Editing a nanobody against a bacterial VOC domain protein

The target is a bacterial VOC domain-containing protein, and the binder is a nanobody.

Target sequence: MTNRLSPVPEGFHTVTPYLMVPDADRMVGFMEQTFAAEETFRARGSAGGTHVEVRVGDSMVMIGGLPGRDPQPAAIFLYMGGVDDIYGRALAAGATPIEEPEDRHSDGDRRAGFADPFGNSWFVAQRIEDISREELQERYDGRA

Starting nanobody: EVQLVESGGGLVQAGGSLRLSCVASGIDIEDDSMAWYRQPPGNERDWVATIYEDRTAYADSVKGRFTVSRDNAKNTLYLQMNSLEPEDTATYYCWDGKNKIWGQGTLVTVSS

Predicted complex (target, then binder):
């Protein structure tokens, strides 16, 4: 029998975000309200804090909740549909605006950005125009 | 005691209009992120509209038909609902994002 155990656990990708926050429940609640995220696993962490795993679209996000530990804010970029809806849900869930939803013709994306209550930056975009990498560079050069 | 109290729901024919009110007491909503959610019969609560400072955002299903606003002097959040459709039938809830408080809800029924 060959050992076929993948080094990447099922449901994860090689790169998996790990958010460090003082309050895991609040972080999970924000993600559920904003992204329709789904908590898939929870356990007590190594230092007595909380480990949570939350699915957003096809990706897993890990959350380490430990009261009193200084957070290290993350910046997360998501490709998802419903950018305007996500932005409005984020504000309702306590986020502050970074970028209002806008078509960014230089990228071919509609994008919005907001900061959650823990200081993490979230950028959400959906592809609205499929442009070649060559054309992308040309647009950047021509818009400067 | 801190409360959000919605009113203005009722039965309306498709194409009609309603204005919902959410009066806050025990808190000042002026600087808060305020939102409307709705819960259709047999379904989960779903986001409708948010107002934060002078900014507004709307769910795609209501954009162009609904307008969220507030009157800080009356400590009241409003939802103006125009061109109502049967799919808008739901219990509508007011939400204060800063204080994390729900109202008790007001029922809107849109008949075809």
């Amino acid at each position: 029998m060959t050992n076929r155990l993948s080094p990447v656990p099922e449901g994860f990708h090689t790169v998996t975000p790990y958010l460090m926050v003082p309050d895991a429940d609040r972080m999970v609640g924000f993600m559920e309200q904003t992204f329709a995220a789904e908590e898939t696993f929870r356990a007590r962490g190594s230092a007595g804090g909380t480990h949570v795993e939350v699915r957003v679209g096809d990706s897993m996000v890990m959350i380490g909740g430990l009261p009193g530990r200084d957070p290290q804010p993350a910046a997360i970029f998501l490709y998802m549909g419903g950018v305007d809806d996500i932005y409005g849900r984020a504000l309702a869930a306590g986020a502050t605006p970074i970028e209002e939803p806008e078509d960014r013709h230089s990228d071919g994306d509609r994008r919005a950005g907001f900061a959650d209550p823990f200081g993490n930056s979230w950028f959400v975009a959906q592809r609205i125009e499929d442009i070649s990498r060559e054309e992308l560079q040309e647009r950047y050069d021509g818009r400067a | 005691e801190v409360q959000l109290v919605e009113s203005g729901g009722g039965l309306v024919q498709a194409g009609g209009s309603l204005r919902l009110s959410c009066v806050a007491s025990g808190i000042d909503i002026e600087d808060d992120s305020m939102a409307w959610y709705r819960q259709p019969p047999g379904n989960e609560r779903d986001w409708v509209a948010t107002i934060y400072e002078d900014r507004t955002a709307y769910a795609d299903s209501v954009k162009g038909r609904f307008t969220v606003s507030r009157d800080n002097a009356k400590n009241t959040l409003y939802l103006q609902m125009n061109s109502l459709e049967p799919e808008d039938t739901a219990t509508y809830y007011c939400w204060d994002g800063k204080n994390k408080i729900w109202g008790q809800g007001t029922l809107v029924t849109v008949s075809s």

The site centers on the target helix running from D85 to A93 and extends to P97 and E100. The binder meets it with both CDR loops and framework. Residues are numbered sequentially along each chain, not by an antibody scheme. Every structure and every change in binding here is computed, not measured. Each variant is compared with the baseline, the best design up to that point.

We begin with S33→N, Y58→W and K100→G. The binder's S33, in CDR1, hydrogen-bonds to the backbone of target L91, its Y58 grazes target D85, and its K100 sits near the like-charged target R26. The predicted effect on binding is strongly favorable, and all three edits enter the baseline. N33 keeps the L91 bond, adds one to the backbone of target A95, and rests against target L91 and G94. W58 still only grazes, while G100 has no regular contact. Extra hydrogen bonding and relief of repulsion are both plausible causes, but we cannot divide the credit.

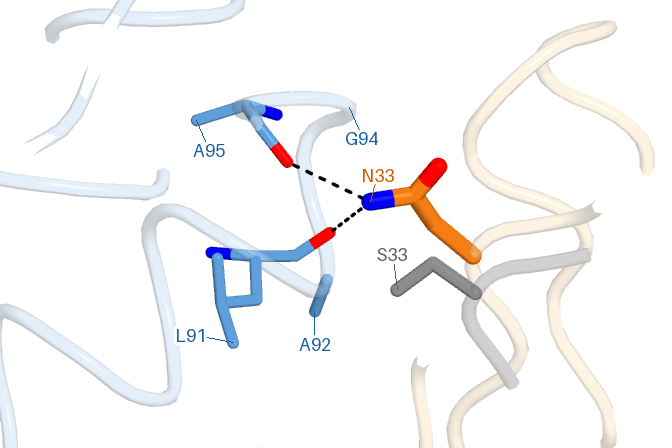
S33→N beside target L91, A92, G94 and A95, with the old side chain gray, the new one orange and the target's residues blue. Only one of the repeated predictions is pictured each time, with dashes for its possible hydrogen bonds; the text goes by what most predictions agree on, which may be fewer bonds.

Next come N33→S, E53→K and R55→S. N33 makes the bonds just described. In CDR2, E53 has no lasting contact, while R55 touches target P97 and forms a salt bridge with target E100. This variant is one to drop, predicted to bind much worse. S33 retains only the L91 bond, K53 stays off the target, and S55 hydrogen-bonds to target Y87 and E100. Those new bonds apparently cannot offset the combined changes, which include losing the salt bridge.

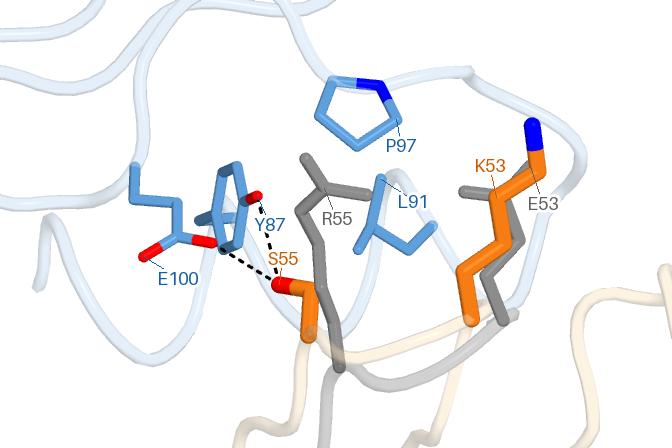
R55→S and E53→K, shown with target Y87, L91, P97 and E100.

Now take A35→P, Y52→F and R55→P. The binder's A35 lies against target A92, Y52 against target P97, and R55 pairs with target E100. If we introduce these edits, we expect far looser binding. The variant cannot be placed reliably on the target, so there are no new contacts to read. Proline restricts the backbone and removes its amide hydrogen, so either proline could distort the binding surface. The milder Y52→F cannot be judged separately.

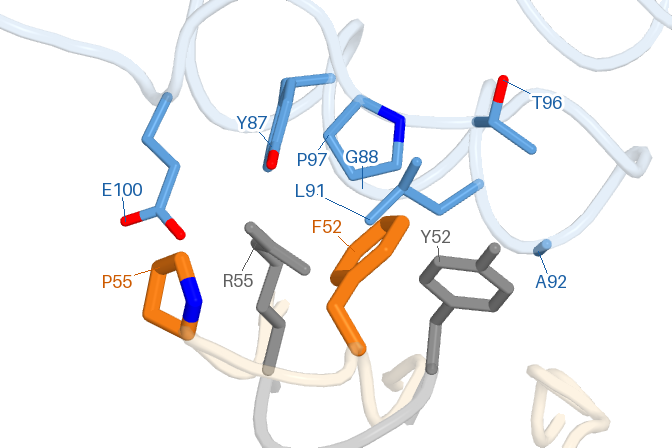
Y52→F and R55→P overlaid on the baseline's pose, with target residues including L91, P97 and E100.

T50→W changes a CDR2 threonine that hydrogen-bonds to the backbone of target G88 and nestles against target L91 and A92. On this prediction, the edit would make binding much weaker. No dependable binding geometry emerges. Threonine is small and sits right against the helix, so a bulky indole probably has no room.

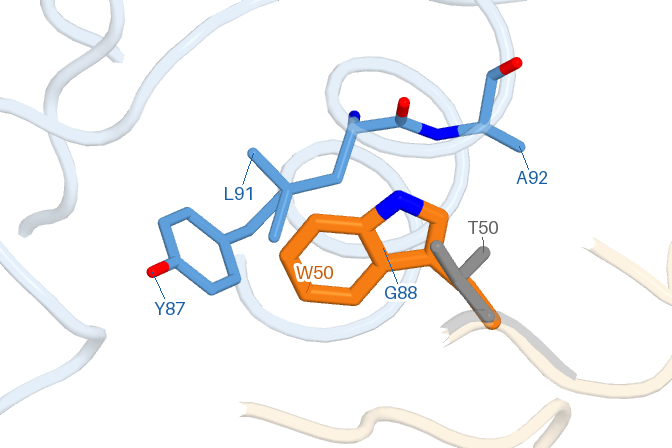
T50→W overlaid on the baseline's pose, near target Y87, G88, L91 and A92.

N33→K replaces the amide that bonds to the backbone of target L91 and A95. The computed call on binding is strongly unfavorable, and the binder's position becomes uncertain. Asparagine can both donate and accept hydrogen bonds at short reach. Lysine is longer, charged and only a donor, which likely suits the end of this helix poorly.

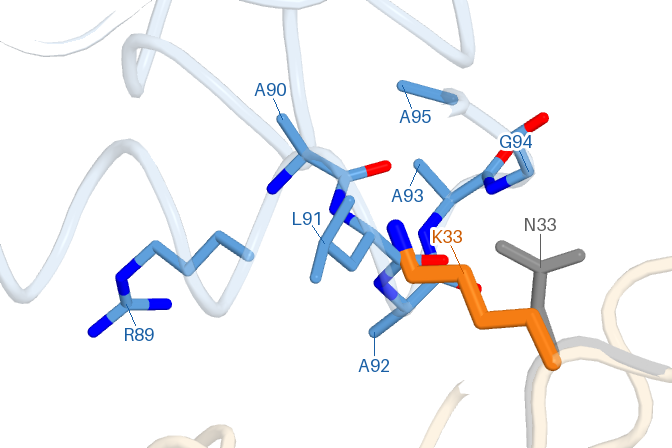
N33→K overlaid on the baseline's pose, beside target residues R89 through A95.

Consider Y52→Q, R55→L and A57→P, all in CDR2. Y52 touches target P97, R55 pairs with target E100, and A57 just brushes target G88. We drop this variant, since its predicted binding is far worse. The modelling finds no convincing complex. An aromatic ring and a positive charge disappear while a proline constrains the backbone, and any of these could be responsible.

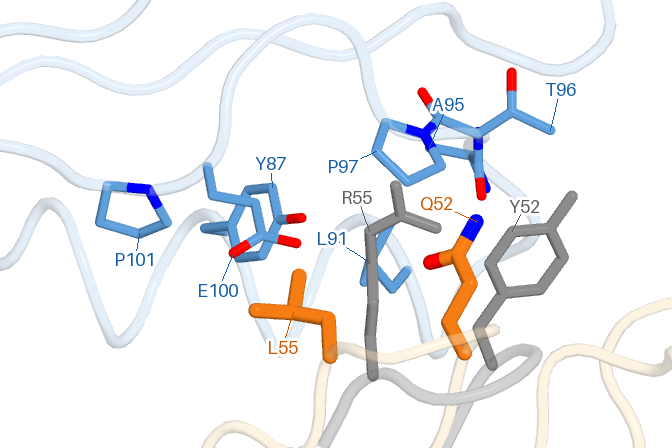
Y52→Q and R55→L overlaid on the baseline's pose, with target residues including Y87, L91, P97 and E100.

T50→M returns to the threonine that sits against target G88, L91 and A92. With this edit, we expect much looser binding. Again the binder has no trustworthy placement. Methionine is flexible, yet fares poorly just as tryptophan does. Both are larger than threonine and lack its hydroxyl, so crowding, loss of the G88 bond, or both may explain the pair.

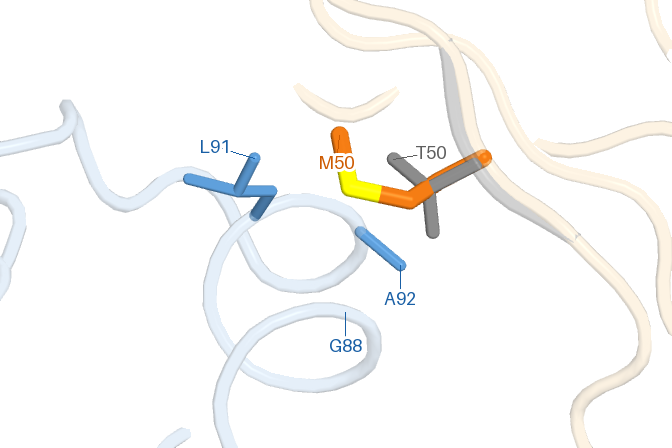
T50→M overlaid on the baseline's pose, near target G88, L91 and A92.

A57→Y changes the CDR2 alanine that makes only glancing contact with target G88. On this prediction, binding would be much stronger, and Y57 joins the baseline. The tyrosine lies against target Y87, G88, L91 and E100 and hydrogen-bonds to E100. The binder's Y52 also gains contact with L91. Some contacts lapse: binder N33 with target G94, binder R55 with target P97, and the salt bridge from binder D46 to target R89. The likely gain comes from a ring that covers hydrophobic surface alanine cannot reach, with a hydroxyl to meet the acid at its edge.

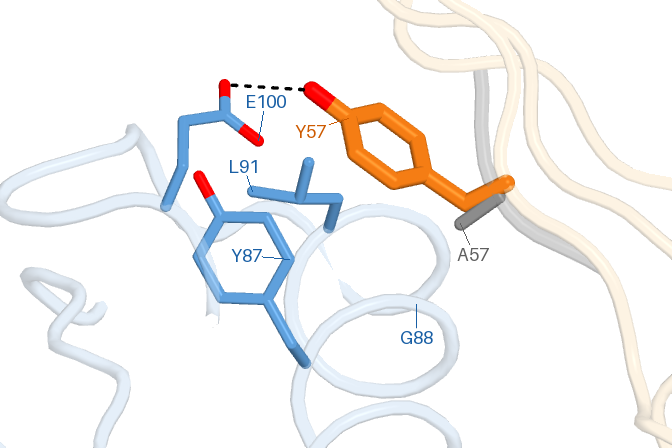
A57→Y with target Y87, G88, L91 and E100.

D54→E lengthens an acidic CDR2 residue that has no regular contact with the target. The predicted effect on binding is neutral, so D54 stays. E54 finds no partner either. Keeping the same charge at a position off the interface presumably gives the target little to distinguish.

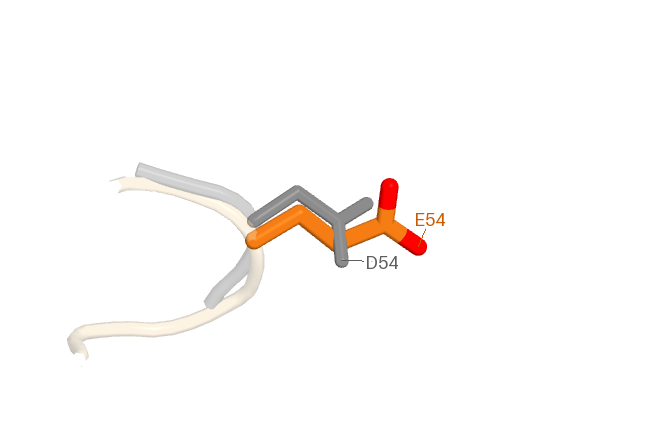
D54→E, with no target residue near enough to draw.

K98→N alters a CDR3 lysine that makes no consistent contact. This variant is a keeper, predicted to bind better, and becomes the baseline. N98 lightly brushes target R26, and the salt bridge between binder D46 and target R89 returns. Removing a positive charge in the neighborhood of an arginine may help, though such faint local contact does not establish the cause.

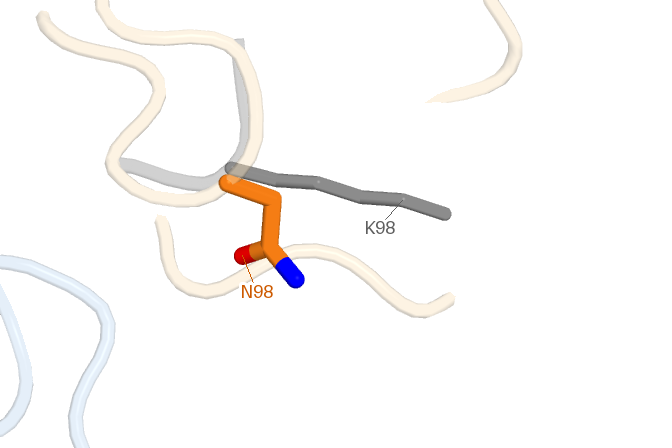
K98→N, with no target residue within drawing range.

Next we combine T50→W, Y52→E and W95→L. T50 bonds to target G88, and Y52 covers target L91 and P97. The binder's W95, in CDR3, touches target Q33 and A92 and hydrogen-bonds to the A92 backbone. With these edits, the forecast is far looser binding. No reliable arrangement of the complex is found. T50→W is already damaging alone in an earlier baseline, so we learn little about the other two, although leucine cannot supply tryptophan's side-chain hydrogen bond.

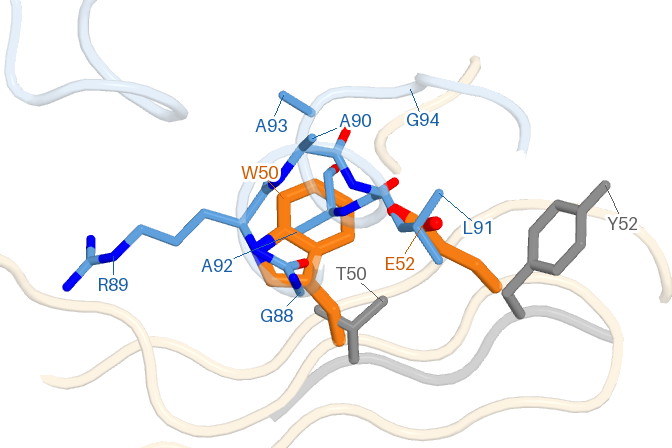
T50→W and Y52→E overlaid on the baseline's pose, beside target residues G88 through G94.

E53→Q removes the charge from a CDR2 residue with no persistent target contact. On this prediction, binding would be about the same, and E53 is retained. Q53 also stays clear of the target, suggesting that this charge contributes little.

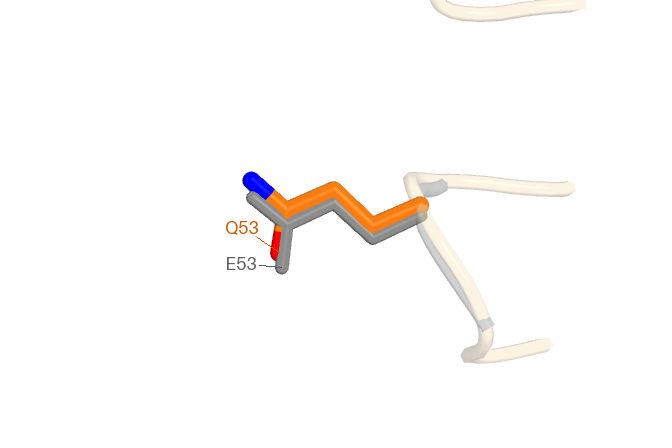
E53→Q, with no target residue close enough to show.

Y52→D replaces the ring lying across target L91 and P97. The predicted effect on binding is strongly unfavorable. D52 scarcely reaches either residue, and binder Y57 loses its contact and hydrogen bond with target E100. Binder D60 also ends up near the like-charged target D85. A short, charged side chain is probably a poor cover for this nonpolar patch, and the disturbance seems to spread to its neighbors.

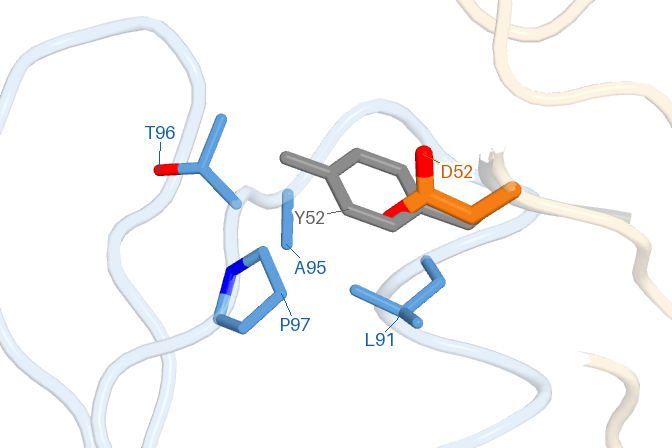
Y52→D with target L91, A95, T96 and P97.

Now take N33→H, Y52→R and Y57→N. N33 bonds to the target backbone at L91 and A95, Y52 covers target L91 and P97, and Y57 spans target Y87, L91 and E100. This variant is dropped, with much worse predicted binding. Its placement is too uncertain to give contacts. All three edited residues touch target L91 in the baseline, so the fit around that leucine may be lost, but no single edit can be blamed.

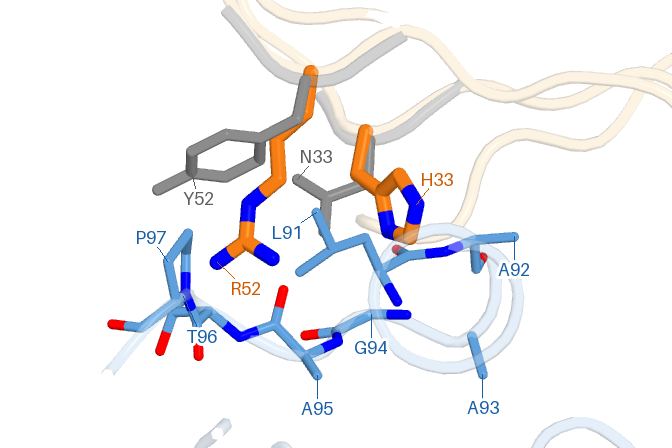
N33→H and Y52→R overlaid on the baseline's pose, beside target residues L91 through P97.

Y57→I changes the tyrosine that rests on target Y87 and L91 and bonds to target E100. If we introduce it, we expect far looser binding. I57 touches target Y87 and G88 but reaches neither L91 nor E100, and binder D60 again lies near target D85. Hydrophobicity alone appears insufficient. Taken with alanine, this suggests that the position needs tyrosine's reach, its hydroxyl, or both.

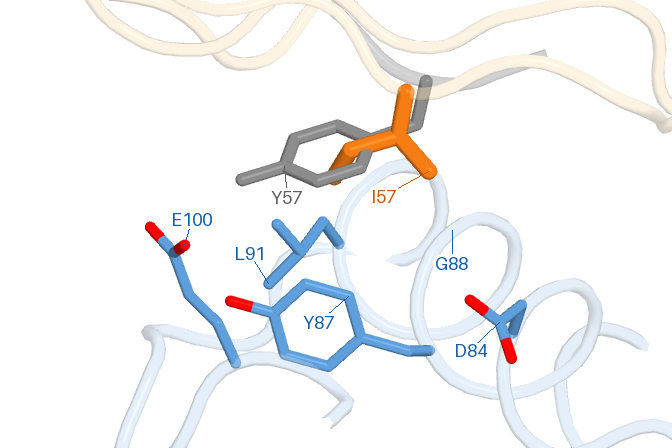
Y57→I with target D84, Y87, G88, L91 and E100.

Y52→M puts a flexible, nonpolar chain in place of the ring on target L91 and P97. On this prediction, binding would be weaker, though the loss is smaller than with aspartate. M52 keeps both contacts, while binder D60 sits near target D85 once more. The contacts alone do not fully explain the loss. Nonpolar character probably preserves part of the interaction, with a flat, rigid ring fitting better.

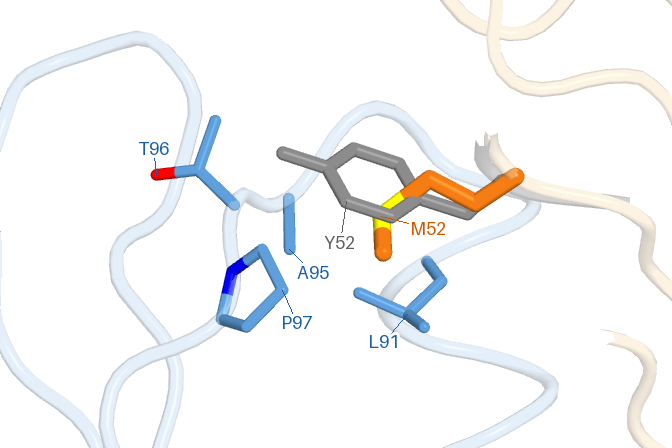
Y52→M with target L91, A95, T96 and P97.

The best design overall carries S33→N, A57→Y, Y58→W, K98→N and K100→G. It is predicted to bind far better than the starting nanobody, and its interface is modelled with confidence.

Final nanobody: EVQLVESGGGLVQAGGSLRLSCVASGIDIEDDNMAWYRQPPGNERDWVATIYEDRTYWADSVKGRFTVSRDNAKNTLYLQMNSLEPEDTATYYCWDGNNGIWGQGTLVTVSS

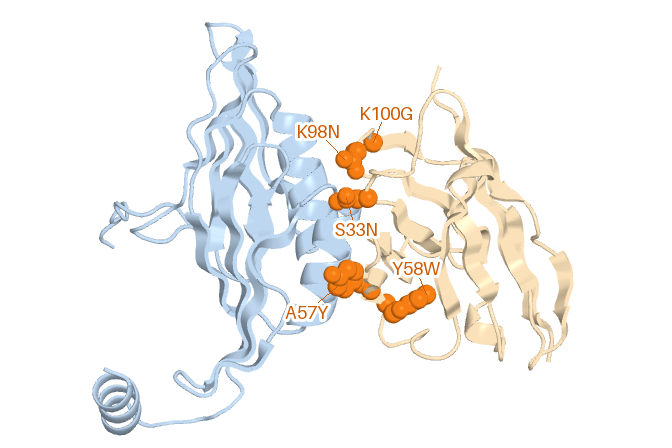
The whole final complex, with the target pale blue, the binder pale orange and the side chains that differ from the start as orange spheres.

For this target, the predictions favor a close fit around its G88, L91 and A92. On the binder, that means a small hydrogen-bonding threonine at 50, a short amide at 33 to meet exposed backbone, and tyrosines at 52 and 57. The first tyrosine covers target L91 and P97, and the second reaches across target Y87 and L91 to E100.

Around this core, binder A35, Y37 and W95 enclose target A92, with Y37 also hydrogen-bonding to target Q33. Binder W47 lies along the helix, while binder R55 and D46 pair with target E100 and R89. None of these supporting residues is tested alone, so their individual worth is uncertain.

The predictions argue against larger side chains at binder position 50, lysine at 33, and trading either tyrosine for the nonaromatic residues tried, especially aspartate at 52 or isoleucine at 57. They also tentatively disfavor prolines in the contact surface and positive charge near target R26. Conservative edits at binder positions 53 and 54 are expected to make little difference.